Biochemist: The target is a carrier domain-containing protein, or one domain of it: MSDILKKLQPIFQDIFEDDELLITAESNAATVEDWDSLAHITLIFAIEQEFEIKFALGELEAMKNVGDMVELMQTKLSE

The starting binder is a nanobody: QWQLVESGGGLVQAGGSLRLSCTASGFTLSTYYVGWYRQTAGNEREWVAFIAINGNTLYADSVKGRFTISRDNAKNTVYLQMNSLKPEDTAVYYCAALRPRSLGGGGKNRYWGQGTPVTVSS

Computed backbone of the complex, before any changes:
Amino acid sequence: MSDILKKLQPIFQDIFEDDELLITAESNAATVEDWDSLAHITLIFAIEQEFEIKFALGELEAMKNVGDMVELMQTKLSE
Amino acid sequence: QWQLVESGGGLVQAGGSLRLSCTASGFTLSTYYVGWYRQTAGNEREWVAFIAINGNTLYADSVKGRFTISRDNAKNTVYLQMNSLKPEDTAVYYCAALRPRSLGGGGKNRYWGQGTPVTVSS
């Protein structure tokens, strides 16, 4: 499990109120219960704050799962 | 008992303005992230605007420059000021609130309002 994916676990667990939630590279709104638009925007904001990064609208729309998110985050954090 | 209630919707002509209110009763909204969403018949709910606990805001591209979200913790209320309204803004508007586990010990972490209809006539 990548370092970024490990760091994402508590953020997801906090927002979904599920300490046993395990996010994988394949996780998305179809596989994670209660990942609605409210949770989605809240996650994006929380991640942007925690990692001090910004996602562009086009980048968000291109993401299909958490794996895509981690790859994008790796790029932004290397800059 | 514990609820999130939208108000301020109605009929307005294109180019006009409305201010929607989202008021919490039974709980304190200041520890919640708040978003506005809208839905037309037969379509999925679309995110419109978001205000964080610290006051930072985010907007959907379709409403940037026309809509403003704000928070008044003393009134336990979040507002959506909608200016330069277009017929395409016609929808039922919902507010929703989410409290992360780290800011609360128990109770509900999420609330959705029942919606307030907005009609923008051409």

Where do they meet?

Structural biologist: On a hydrophobic helical patch, including target L38, I41 and F45, bordered by acidic D14, E17 and D19. The binder's framework and its CDR1 and CDR2 loops cover the patch, while CDR3 reaches the acids. Numbering is sequential along each chain. All structures and binding outcomes here are computed, not measured.

Biochemist: What do binder substitutions F50L and N109R do?

Structural biologist: Predicted binding is weaker than at the start. F50 lay against target I41, T42 and F45, and N109 against target E17. The variant has no reliable pose, so its contacts are unknown.

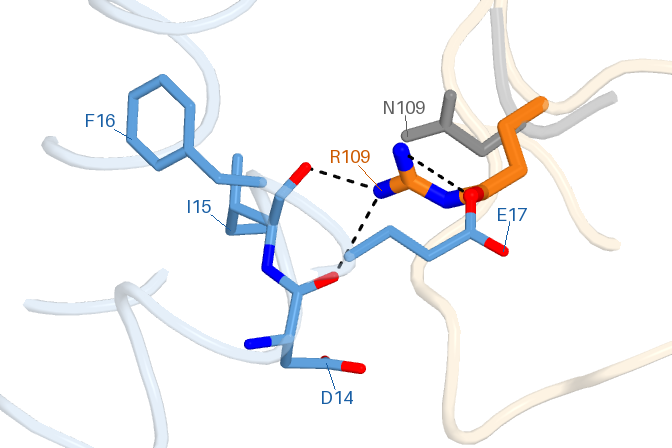
N109R near target D14, I15, F16 and E17, with the old side chain gray, the new orange and target residues blue. Throughout, dashed lines are the polar contacts of just the one model drawn; only those that persist from model to model count as bonds in the text.

Biochemist: And I53T with N109R?

Structural biologist: Computed binding goes down. Binder I53 had no stable contact to lose, and the new pose is too uncertain to explain the drop.

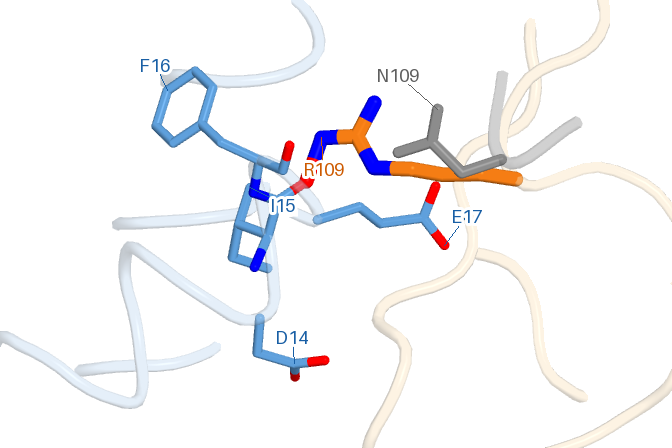
N109R beside target D14, I15, F16 and E17.

Biochemist: What about N54T and A97W?

Structural biologist: They weaken predicted binding. N54 grazed target F45 and Q49, whereas threonine grazes only F45. Binder position 97 just brushes target L38 with either side chain. Such marginal contacts explain little.

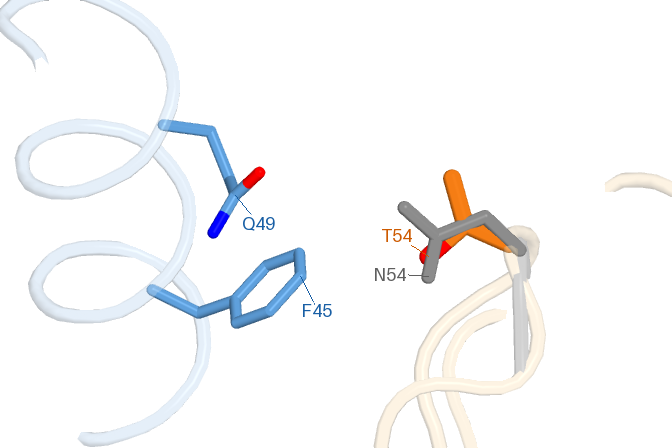
N54T with target F45 and Q49.

Biochemist: How does S102R with N109R fare?

Structural biologist: Predicted binding is much weaker. S102 hydrogen-bonded to target D14 through both backbone and side chain. Arginine may be too long for that arrangement, but the variant cannot be placed with confidence.

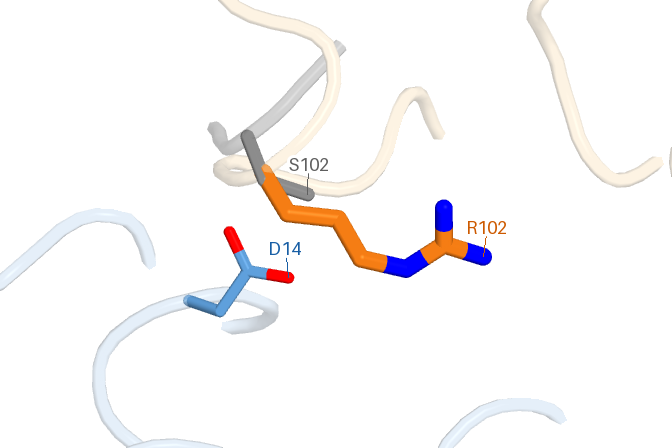
S102R near target D14, with the variant laid onto the earlier pose.

Biochemist: And F50I with R101L?

Structural biologist: Computed binding is about unchanged, so the start remains the running best. I50 still touches target I41, T42 and F45. L101 loses the salt bridge to target D19 but keeps the backbone hydrogen bonds to D14, which need no charged side chain. Binder N109 gains a hydrogen bond to target E17, perhaps compensating.

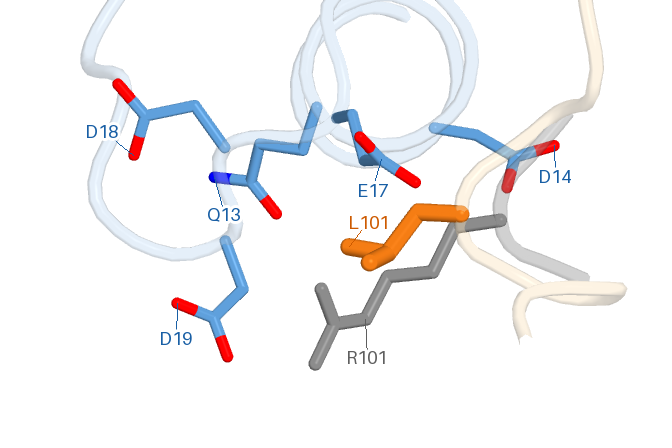
R101L among target Q13, D14, E17, D18 and D19.

Biochemist: What happens with P100L and S102R?

Structural biologist: Computed binding falls. P100 only skimmed target D14, while S102 hydrogen-bonded to it. Losing the serine may matter, though there is no dependable new pose and neither substitution is isolated.

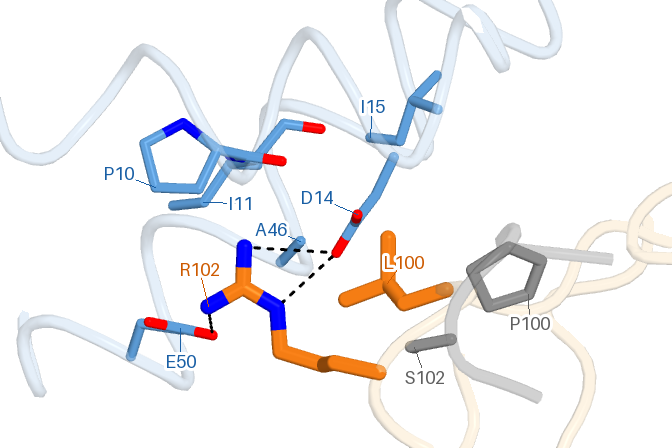
S102R and P100L with target I11, D14, I15 and E50.

Biochemist: And N109R with R110H?

Structural biologist: Predicted binding drops sharply. R110 formed a salt bridge with target D36 and a hydrogen bond to the backbone of D34. Histidine, shorter and mostly neutral, might keep neither, but the new arrangement is uncertain.

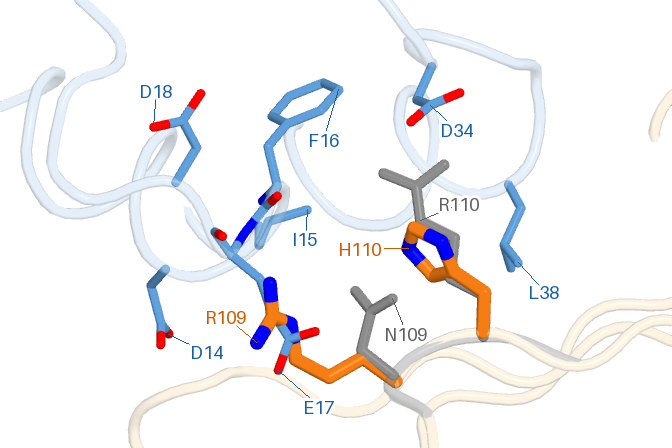
R110H and N109R laid onto the earlier pose, near target D14, E17, D34 and L38.

Biochemist: What about F50L with L103Y?

Structural biologist: Predicted binding is stronger, and this design becomes the running best. L50 keeps target I41 and F45 but lets go of T42. Binder position 103 has no persistent contact before or after, so the contacts leave the gain unexplained.

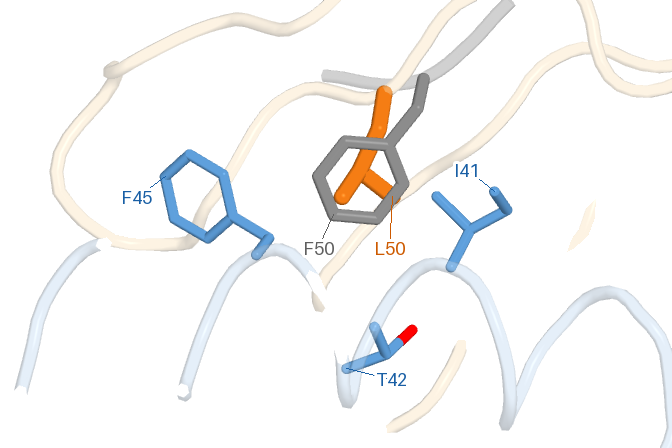
F50L with target I41, T42 and F45.

Biochemist: From there, what do L50Y and R110K do?

Structural biologist: Computed binding goes far down. Y50 adds contact with target L38 and hydrogen bonds to T42. K110 keeps the salt bridge to target D36 and touches L38, but loses D34. Meanwhile, binder Y37 loses target S37, and binder A96 loses target L38. The new contacts may come at their neighbours' expense.

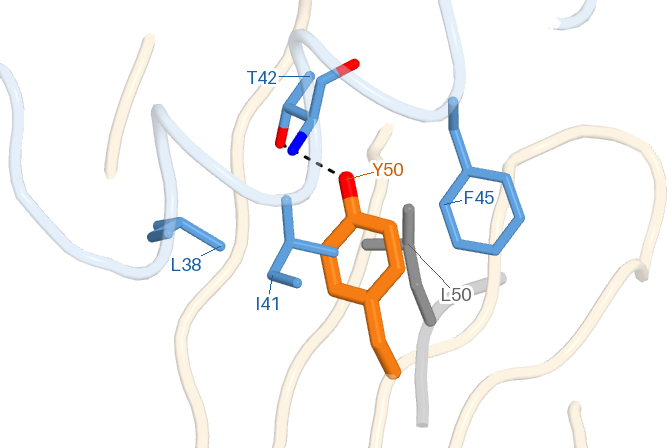
L50Y with target L38, I41, T42 and F45.

Biochemist: And L50F with G106P?

Structural biologist: Predicted binding holds about level, and the running best stays. F50 regains target T42, binder position 106 still makes no lasting contact, and binder W112 loses target L38. Both leucine and phenylalanine seem tolerated at 50.

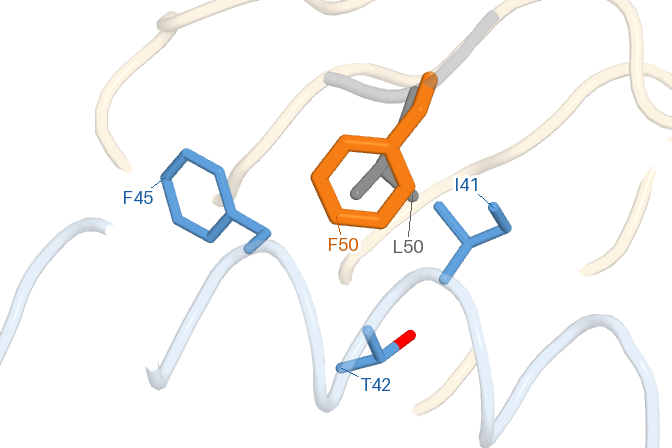
L50F beside target I41, T42 and F45.

Biochemist: How do A52G and P100L fare?

Structural biologist: Computed binding goes up, and both are carried forward. G52 only grazes target F45, which alanine rested against. Where P100 skimmed target D14, I15 and E17, leucine settles against I11 and E50. The pose shifts: binder Y33 trades target T42 for A46, Q49 and a hydrogen bond to E50, while binder Y37 loses target S37. Leucine's reach and glycine's small size may together permit this seating.

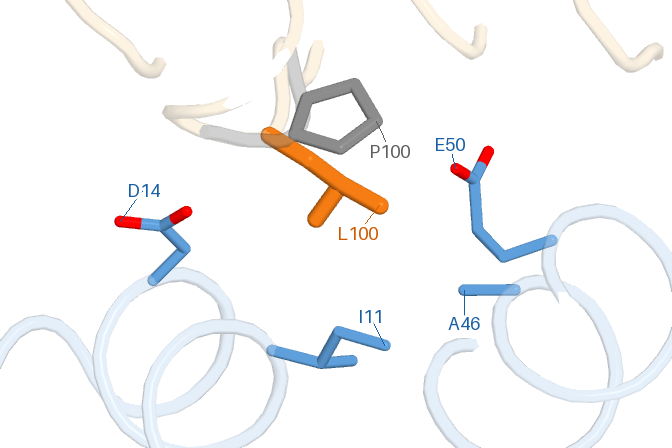
P100L near target I11, D14, A46 and E50, with the old binder laid onto the new pose.

Biochemist: What about Y33V and G52F?

Structural biologist: Predicted binding is far weaker. Y33 lay along target F45, A46 and Q49 and hydrogen-bonded to E50, a bond valine's side chain cannot make. F52 might also crowd target F45. Without a trustworthy pose, both explanations are tentative.

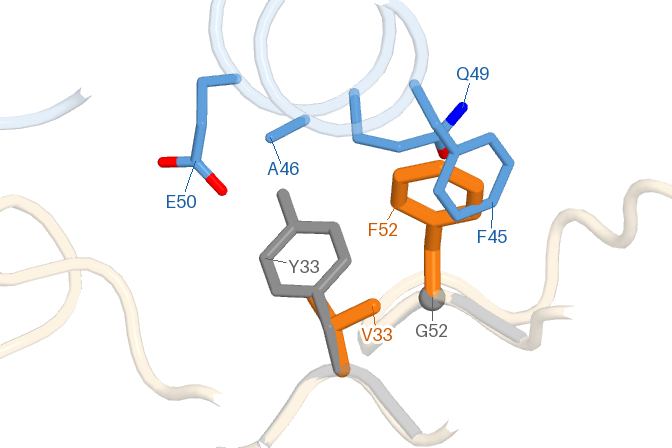
Y33V and G52F laid onto the earlier pose, near target F45, A46, Q49 and E50.

Biochemist: And G105S with N109R?

Structural biologist: Predicted binding strengthens, giving a new running best. N109 hydrogen-bonded to the backbone of target D14. Arginine instead bonds to the backbone of target Q13, touches E17 and forms salt bridges with D14 and D19. Binder L100 also gains target D14, while binder position 105 has no regular contact either way.

A positive charge plausibly suits these acids. Yet every earlier design with N109R lost ground, so its value may depend on the shifted pose or the accompanying substitutions.

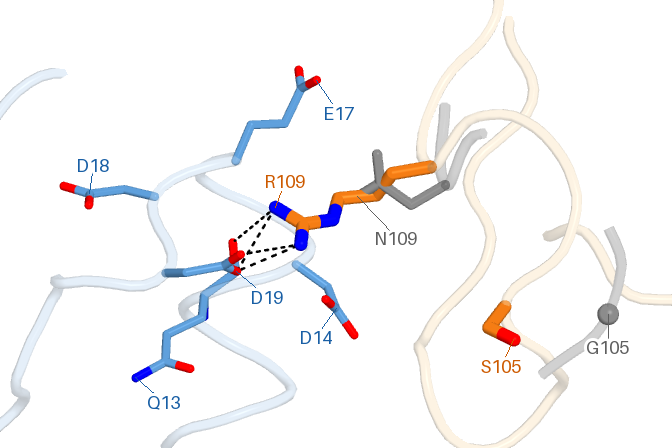
N109R and G105S with target Q13, D14, E17, D18 and D19.

Biochemist: What do T57M and L58Y do?

Structural biologist: Computed binding falls steeply. M57 loses threonine's faint contact with target F45, while Y58 leans on F45 as leucine did. Binder N56 loses its packing and hydrogen bond with target Q49, suggesting that the bulkier pair disturbs CDR2.

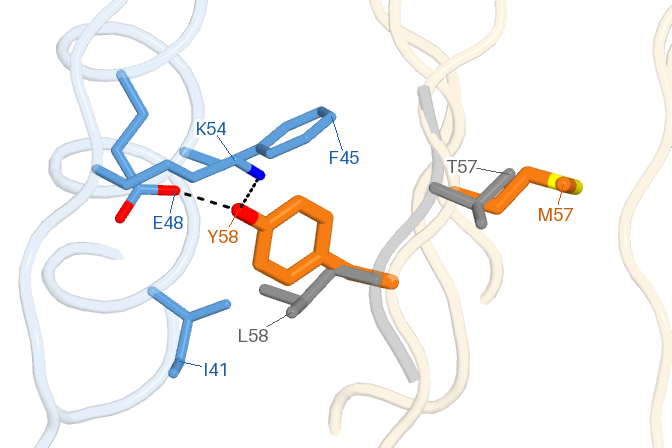
L58Y and T57M with target I41, F45, E48 and K54.

Biochemist: And L100Q with Y103V?

Structural biologist: Predicted binding is much weaker. In the running best, L100 touches target D14 and E50, and Y103 now lies against E50 and hydrogen-bonds to it. Q100 merely brushes target D14, and V103 has no stable contact. The pose shifts, with binder Y33 leaving target A46, Q49 and E50 for I15 and T42. The replaced pair probably helps hold the binder against target E50.

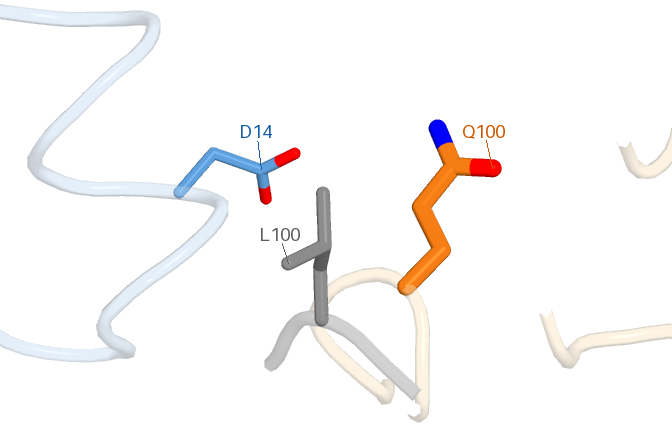
L100Q near target D14, with the old binder laid onto the new pose.

Biochemist: What about Y103L and R109H?

Structural biologist: Computed binding goes down a long way. Leucine lacks the hydroxyl for bonding to target E50, and histidine is a poor replacement in salt bridges to target D14 and D19. That is inference, since the variant's pose is unreliable.

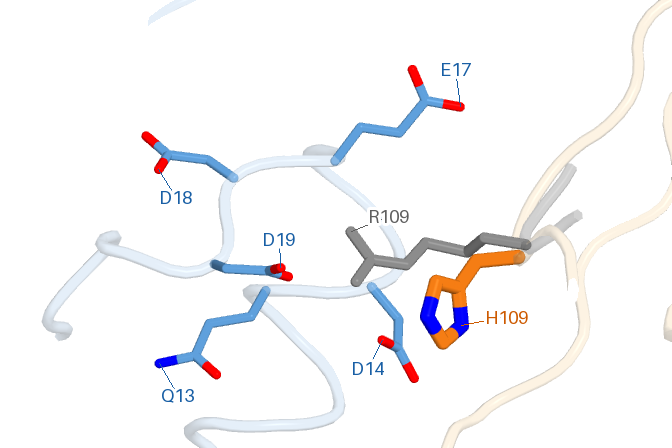
R109H among target Q13, D14, E17, D18 and D19.

Biochemist: Which design is best overall?

Structural biologist: The one carrying F50L, A52G, P100L, L103Y, G105S and N109R. Its predicted binding is far stronger than the start's, and its interface is modelled with confidence.

Its sequence is: QWQLVESGGGLVQAGGSLRLSCTASGFTLSTYYVGWYRQTAGNEREWVALIGINGNTLYADSVKGRFTISRDNAKNTVYLQMNSLKPEDTAVYYCAALRLRSYGSGGKRRYWGQGTPVTVSS

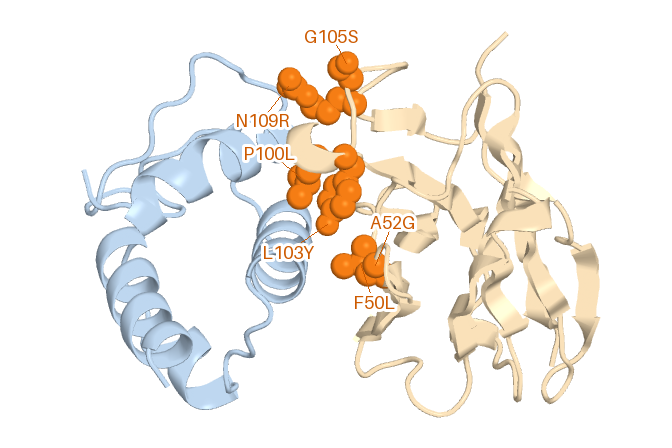
The final complex, with the target pale blue, the binder pale orange and side chains that differ from the start as orange spheres.

Biochemist: So what does this target want from a binder?

Structural biologist: The predictions favor hydrophobic cover for the helical patch: binder Y37 on target L38, W47 and L50 on target I41, L50 and L58 on target F45, and L98 on target I15. Phenylalanine or isoleucine also appears acceptable at binder position 50.

Beside the patch, they favor hydrogen-bond donors, with binder Y33 and Y103 reaching target E50 and binder N56 reaching target Q49, accompanied by leucine at 100 and a small residue at 52. At the acidic edge, binder arginines 101 and 109 pair with target D14 and D19, and R110 with target E17, although leucine at 101 was tolerated in an early design.

They disfavor designs that replace binder S102 with arginine, shorten R110, put tyrosine at 50, add bulk at 52 or at 57 and 58, or remove the tyrosines facing target E50. Since every substitution came with a partner, these preferences are firmest for the combinations tried.